# Editing a minibinder against a dienelactone hydrolase family protein

The binder covered a surface of helices and loops on a dienelactone hydrolase family protein from an unclassified Nocardioides. Tryptophans, valines and alanines lined this patch, with acidic side chains scattered around it.

Target sequence: MAEIVLFHHAGGLTEGVLDFAEKLRIVGHTVHTPDLFEGHTFADVEEGVAWAQARAGEDERVFADRAKAFVATLPTTELVYGGMSMGCARAAERVIYGEGALAAFFLYGAVDPAWWDKKWPADVPAEAHVTEEDPWRELEAEEGFVKGIAKAELFTYPGTGHLFLEPGHPDYDEELAHIVTSSIIDFLDEV

Starting binder, with 65 residues and three helices: MSEIYEELKQELRERLQEVVKTNDNPEERKRKMIEVKRYIKRAAKEKLSPKDSSKFRRLMMLYFV

Co-folded model of the target and the binder:
Amino acid sequence: MAEIVLFHHAGGLTEGVLDFAEKLRIVGHTVHTPDLFEGHTFADVEEGVAWAQARAGEDERVFADRAKAFVATLPTTELVYGGMSMGCARAAERVIYGEGALAAFFLYGAVDPAWWDKKWPADVPAEAHVTEEDPWRELEAEEGFVKGIAKAELFTYPGTGHLFLEPGHPDYDEELAHIVTSSIIDFLDEV
Amino acid sequence: MSEIYEELKQELRERLQEVVKTNDNPEERKRKMIEVKRYIKRAAKEKLSPKDSSKFRRLMMLYFV
Repeated sequence: MAEIVLFHHAGGLTEGVLDFAEKLRIVGHTVHTPDLFEGHTFADVEEGVAWAQARAGEDERVFADRAKAFVATLPTTELVYGGMSMGCARAAERVIYGEGALAAFFLYGAVDPAWWDKKWPADVPAEAHVTEEDPWRELEAEEGFVKGIAKAELFTYPGTGHLFLEPGHPDYDEELAHIVTSSIIDFLDEV
Repeated sequence: MSEIYEELKQELRERLQEVVKTNDNPEERKRKMIEVKRYIKRAAKEKLSPKDSSKFRRLMMLYFV
């Protein structure tokens, strides 16, 4: 059983994010889903990107500070961090600058730990899940993920979708969602 | 932070706002945002120091899905 902090994508804390968190809770994990967007949700994630960018233009650290503040409220530092696309940066930042992280998982993309001024902790495993023809895919970031994290695994799948775990989104892929969710559950059992 | 870093940040903001403002079709909006991402990422790599480019790359995670 793990205690997980899951950071949402540019759509905000959507029902799809909450449904994924519930799948992990059902198998015995504690899952925190901090709402970095303070209740704002966007069915069109491109509008969520524009909204978030406008907010960050006023305060560049707003979402990073909210993520840090939420984690500081928790009674333990021995946490697993999950990130969904935009949320991957929040998860990685908590692993790199925080203490006690046990593992991380990244959905819809990977991060290059060299983007931060501190190294990824060598004992902290990470896995990332992306589709091969995802139009948002960043191959350089994936290369940095694999090279910069000693215990990294990158999983690629046939397909073109980005938000493939998000029910109701055009990218939703039920079969892929089951495969990826099962992989994350297996990963969490080894923590 | 360099003047170039701040200029690229402002250009990214302006280009994203223009895409949202001028494109009502979600698929067209997505395509154009990806083009902006690619353009700005290339410009950052070419114009910024390695350290500032790395910081800009994590900033770009705030601007894209």

No experiment backs the structures or binding outcomes here; both are computed predictions. A script chose the edits, and each design was built from, and compared with, the best design so far. Edited positions always belong to the binder.

## 1. K30R

K30, in helix 2, rested against the target's W136. Changing it to arginine had a neutral predicted effect. R30 formed salt bridges with the target's E46 and D171 but left the tryptophan, perhaps an even trade. Lysine stayed.

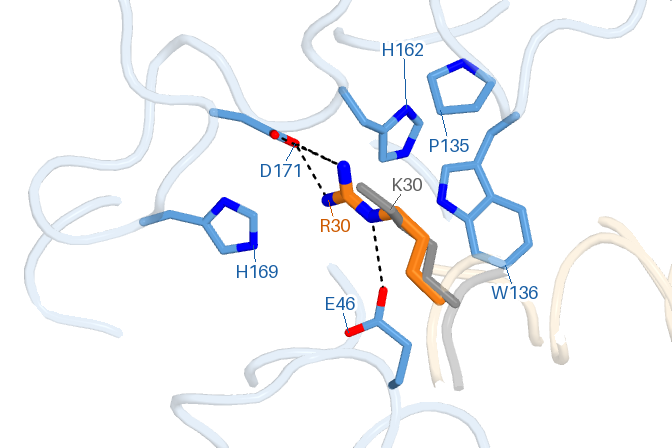
K30R near target E46, W136 and D171, with the old side chain in gray, the new one in orange and target residues in blue. In every panel, a dashed line is a polar contact in that particular model; the text counts only contacts that most of the models share.

## 2. Q17K

In helix 1, Q17 grazed the target's A50, Q53 and A54. The predicted effect of lysine was negligible, and it was dropped. K17 found no lasting partner, and glutamine probably had little to lose.

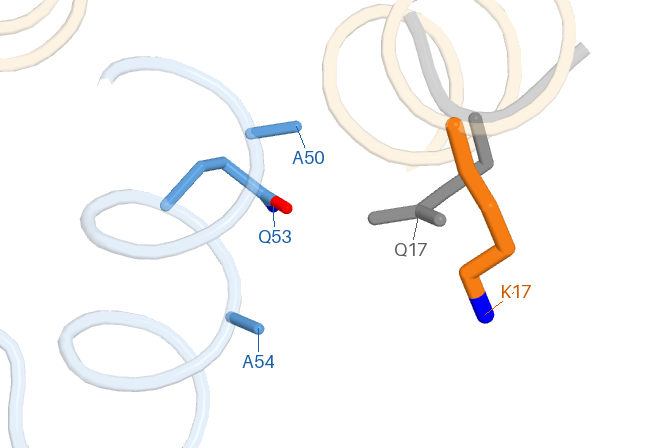
Q17K beside target A50, Q53 and A54.

## 3. R38K

R38, in helix 2, only brushed the target's P135. Lysine made no real predicted difference and was not kept. It preserved the charge and gave up a contact that was probably marginal.

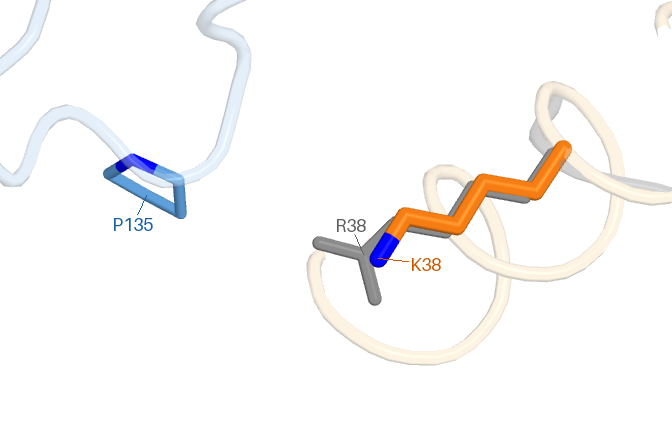
R38K near target P135.

## 4. R58Y

R58, in helix 3, lay against the target's W115 and W116 and hydrogen-bonded to the W115 backbone. With tyrosine, the predicted effect was neutral. Y58 kept W116 and hydrogen-bonded to target R61 and E93, possibly offsetting the loss of W115. Arginine remained.

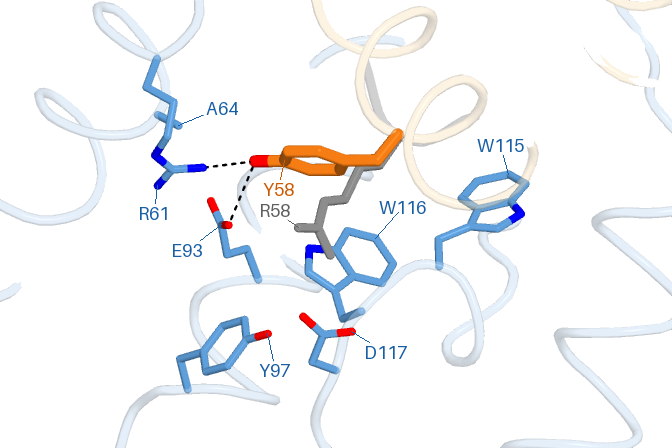
R58Y among target R61, E93, W115 and W116.

## 5. K45Y

K45, in helix 2, just reached the target's E140. Tyrosine left the prediction essentially unchanged and was set aside. The ring made no steady contact, suggesting a position outside the working interface.

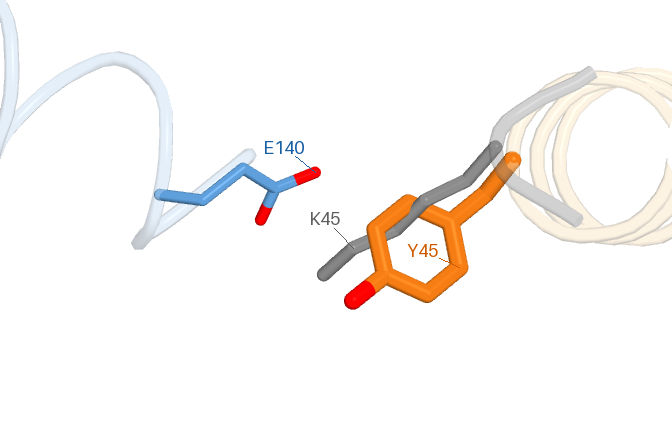
K45Y near target E140.

## 6. R29E

R29, in helix 2, formed a salt bridge with the target's D44. Reversing its charge had no appreciable predicted effect, so arginine stayed. E29 touched target E46 and sat close to the like charges of D44, E46 and E47. The contacts do not explain why this was tolerated.

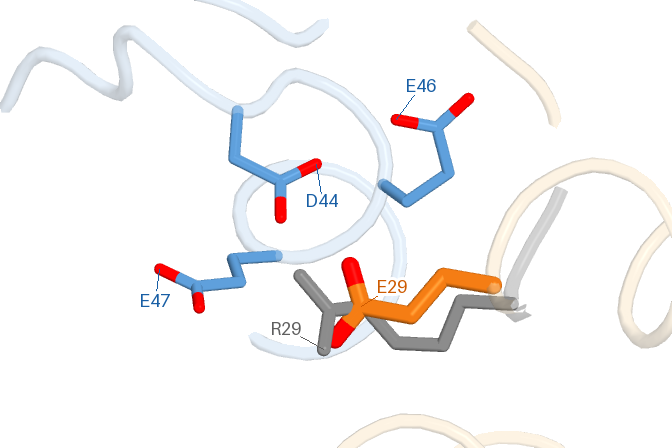
R29E facing target D44, E46 and E47.

## 7. V65P

The binder's last residue, V65, nestled among the target's V45, V49, W136 and H162, with backbone hydrogen bonds to A10, S85 and M86. The predicted effect of proline was positive, making this the best design so far.

P65 kept the pocket contacts and the A10 bond, though not the bonds to S85 and M86. Elsewhere, binder L16 gained contact with target V49, and binder M33 with W136. Proline's ring restricts the backbone, so it may have steadied the tail while still supplying a compact nonpolar surface.

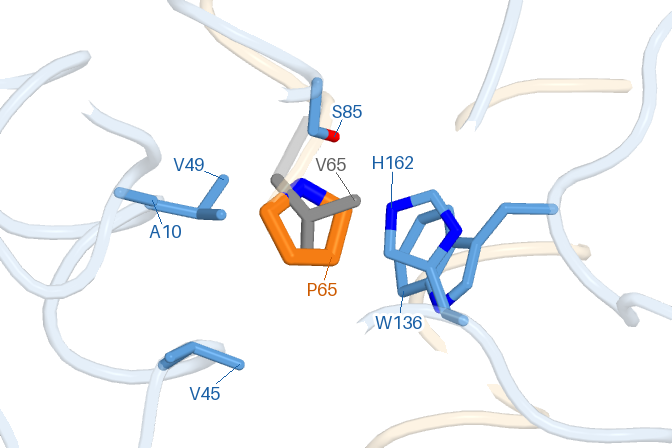
V65P among target A10, V45, V49, S85, W136 and H162.

## 8. Y5R

Y5, in helix 1, hydrogen-bonded to the target's E60. Arginine had a negative predicted effect and was discarded. R5 made a salt bridge with E60, but binder L16 lost target V49 and binder R58 lost its bond to W115. A flexible charged chain may have positioned the binder less well than the ring.

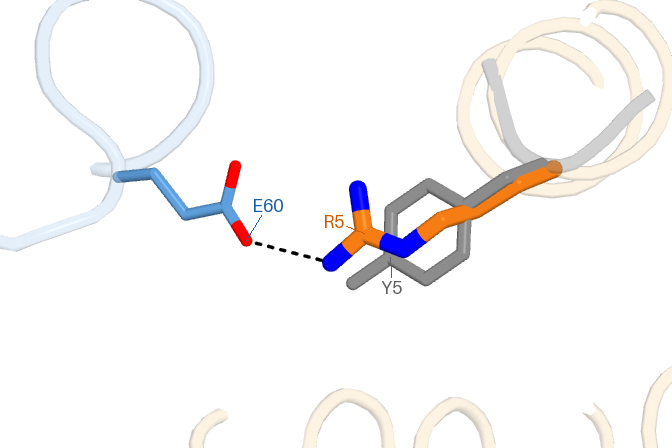
Y5R beside target E60.

## 9. V20A

V20, in helix 1, leaned on the target's A50. Trimming it to alanine was neutral in the prediction, and valine stayed. A20 lost the contact, but new backbone hydrogen bonds, from binder R13 to target G57 and binder P65 to S85, may have compensated.

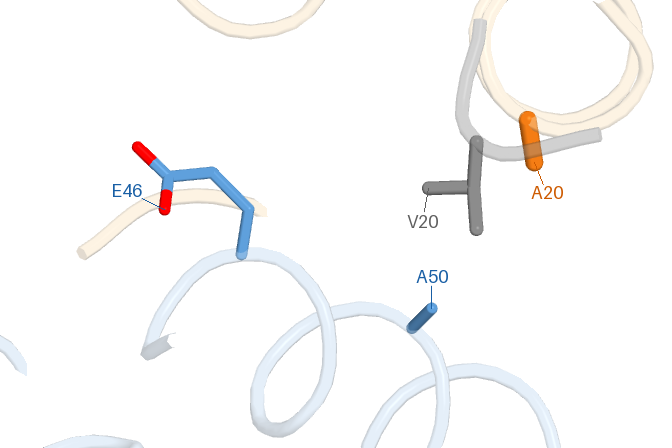
V20A near target E46 and A50.

## 10. P65S

P65 occupied the pocket formed by the target's V45, V49, W136 and H162. For serine, the predicted effect was strongly negative, so proline stayed. S65 hydrogen-bonded to target A10, S85, M86 and H162 but gave up the nonpolar packing. Polar bonds apparently could not make up for an underfilled hydrophobic pocket.

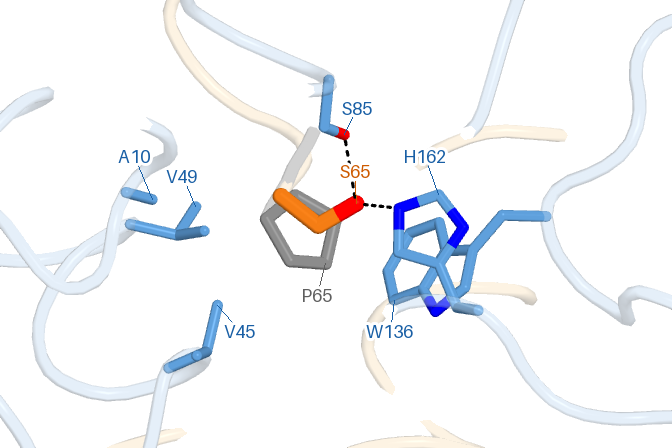
P65S with target A10, V45, V49, S85, W136 and H162.

## 11. R29N

This edit replaced R29, the salt-bridge partner of target D44, with asparagine. The predicted effect was again neutral, and the edit was dropped. N29 touched target E46 instead. Together with R29E, this suggested that the D44 bridge was dispensable.

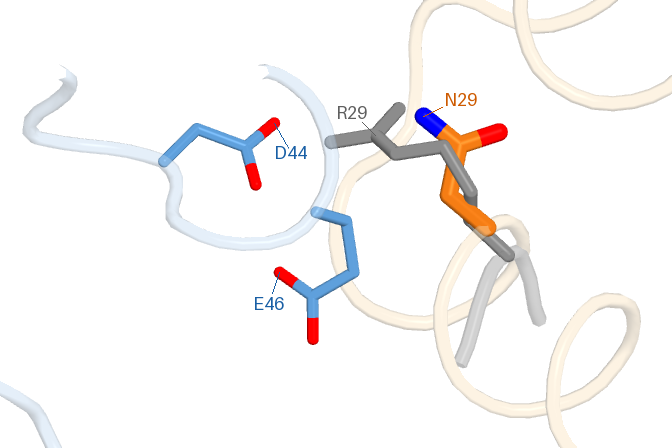
R29N near target D44 and E46.

## 12. P65L

Leucine next replaced P65, which filled its pocket and bonded to the target's A10 backbone. The predicted effect was negative, and proline was retained. L65 touched the same pocket residues, but its backbone bonded to target S85 and M86 and no longer to A10. Its extra bulk probably shifted the tail, so hydrophobicity alone seemed insufficient.

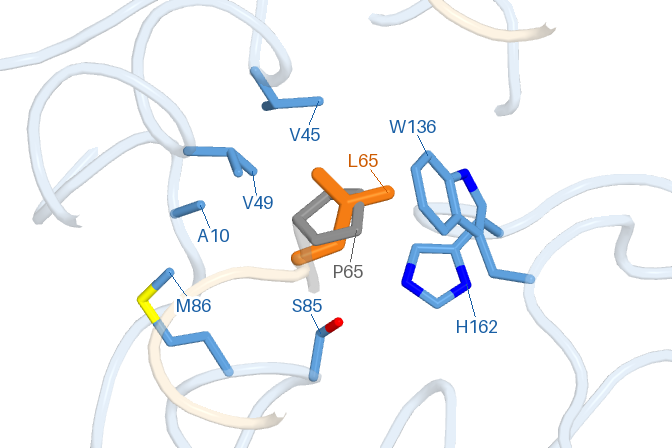
P65L with target A10, V45, V49, S85, M86, W136 and H162.

## 13. Q17V and R57H

Q17 skimmed the target's A54, while R57, in helix 3, lay against W115 and formed a salt bridge with E138. Together, the edits had a negative predicted effect, and neither was kept.

V17 made no steady contact. H57 kept W115 but lost the bridge, and binder F64 lost target W136. A shorter, mostly uncharged side chain beside the target's glutamates is a plausible cause, though neither edit was tested alone.

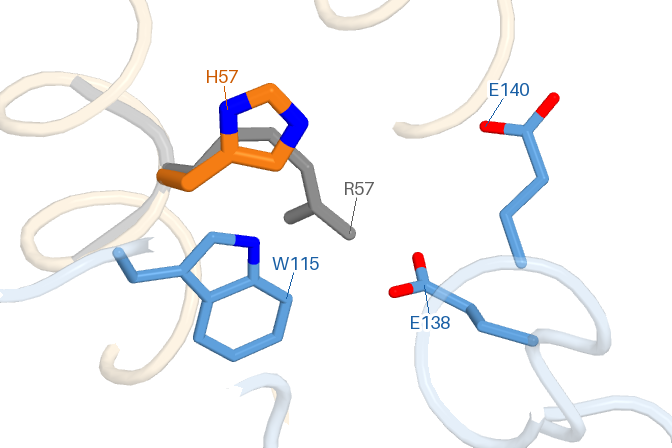
R57H near target W115, E138 and E140.

## 14. R58I

R58 still touched the target's W115 and W116 and bonded to the W115 backbone. Isoleucine's predicted effect was positive, and it joined P65 in the best design so far.

I58 lost the hydrogen bond but, unlike tyrosine, kept both tryptophans. A compact hydrocarbon probably suited these rings better than a long, charged chain that is costly to shield from water.

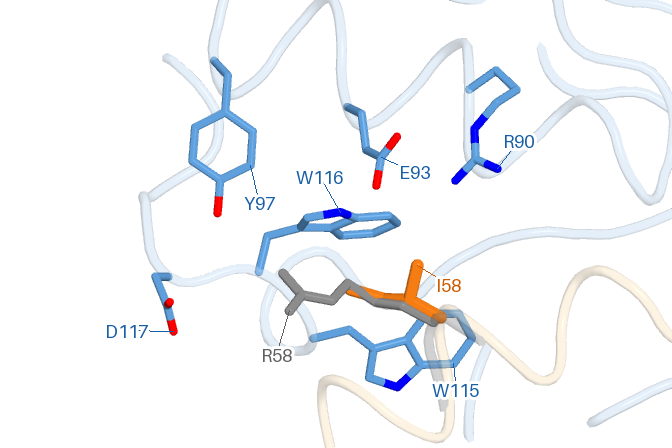
R58I with target W115 and W116, and nearby R90 and E93.

## 15. K30W and P65Y

K30 rested on the target's W136, and P65 sat in the pocket that W136 helped form. The predicted effect of the two aromatic replacements was severely negative, and both were discarded.

The binder could not be placed reliably, leaving no contacts to interpret. Tyrosine may have overfilled a pocket where leucine had already fared poorly, but W30 could share the blame.

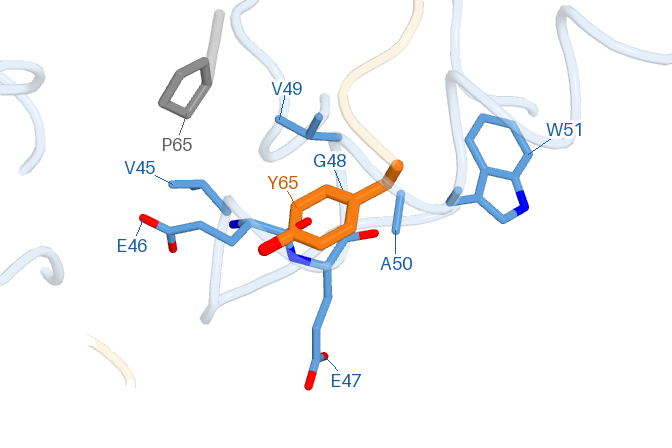
P65Y laid onto the earlier design's pose, near target V45, E46 and V49.

## 16. R38N and Y63K

R38 grazed the target's P135, and Y63, in helix 3, lay against Q53. This pair had a large negative predicted effect and was not carried forward.

N38 had no stable partner, and K63 only skimmed target V49, Q53 and A56. Contacts also shifted elsewhere, with binder Y5 and L59 both losing target E60. Removing the ring may have unsettled helix 3, although the edits' effects could not be separated.

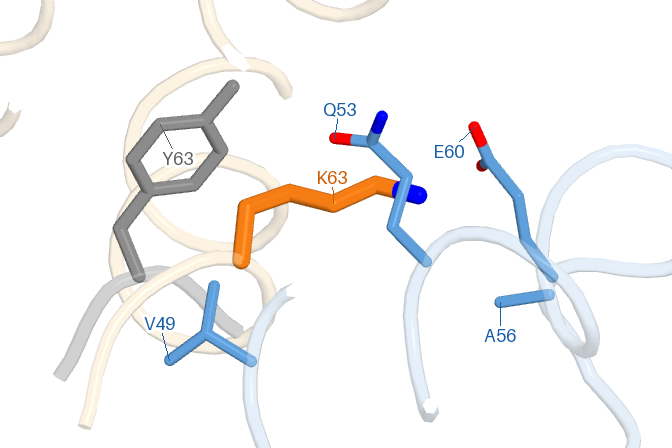
Y63K near target V49, Q53, A56 and E60.

## 17. S54M

S54, in helix 3, touched the target's W115. Methionine's predicted effect was negligible, so serine remained. M54 touched the same ring, and its added length apparently bought little.

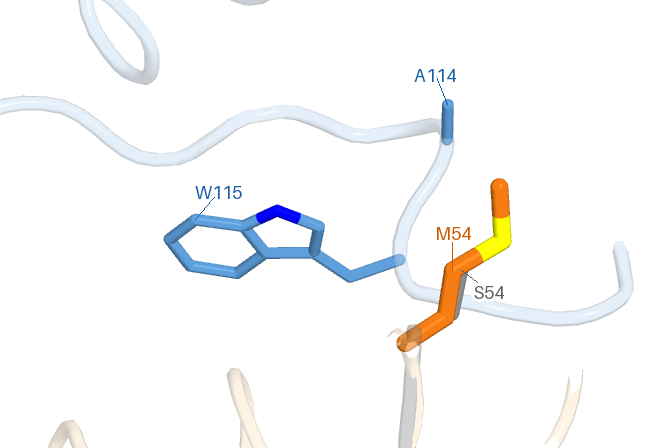
S54M beside target A114 and W115.

## 18. R13F and S54N

R13, in helix 1, by now only brushed the target's Q53 and G57, while S54 touched W115. The combined predicted effect was positive, and both edits were kept.

F13 settled against target Q53 and A54. N54 retained W115 and added a hydrogen bond to the target's A114 backbone, and binder Q17 gained one to the A50 backbone. Either the ring's broad surface or the amide's reach could have helped, as neither was isolated.

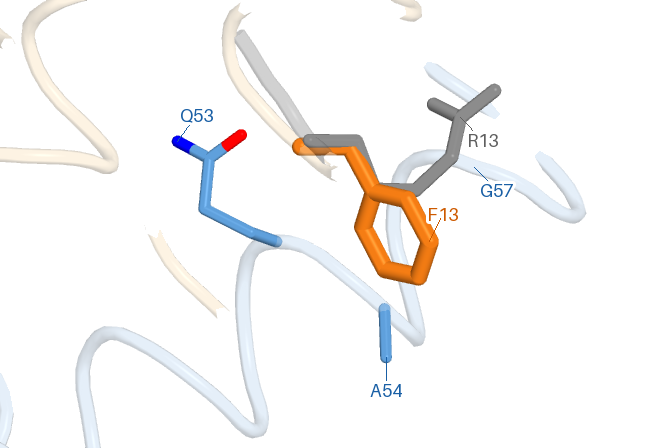
R13F near target Q53, A54 and G57.

## What this target wants from a binder

Design 18 was the best overall, combining R13F, S54N, R58I and V65P. Its predicted binding was far better than the starting design's, with a confidently modelled interface.

Final sequence: MSEIYEELKQELFERLQEVVKTNDNPEERKRKMIEVKRYIKRAAKEKLSPKDSNKFRILMMLYFP

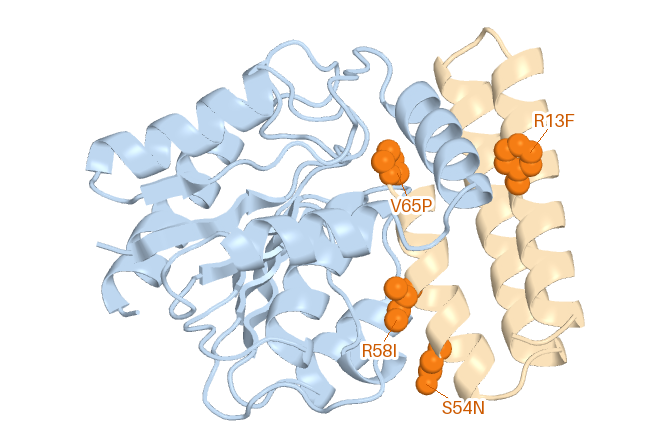
The final complex, with the target in pale blue, the binder in pale orange and the side chains that differ from the start as orange spheres.

The predictions favored compact nonpolar side chains at two binder positions. Position 65 did best with proline, nestled among target V45, V49, W136 and H162 and bonded to the A10 backbone. Position 58 did best with isoleucine against target W115 and W116.

Around these, the predictions favored keeping Y5 beside target E60. Evidence from paired edits, and therefore less certain, supported aromatic rings at 13 and 63 against target Q53, asparagine at 54 near A114, and arginine at 57 near E138 and E140. Binder L16, M33, I34, M61, L62 and F64 added nonpolar contacts in the model but were never edited.

The single edits tried at 17, 20, 29, 30, 38 and 45 changed little, and new salt bridges brought no predicted gain despite the acidic surface. The predictions argued against a small polar or bulkier residue at 65, and against trading the interface tyrosines for positive charges.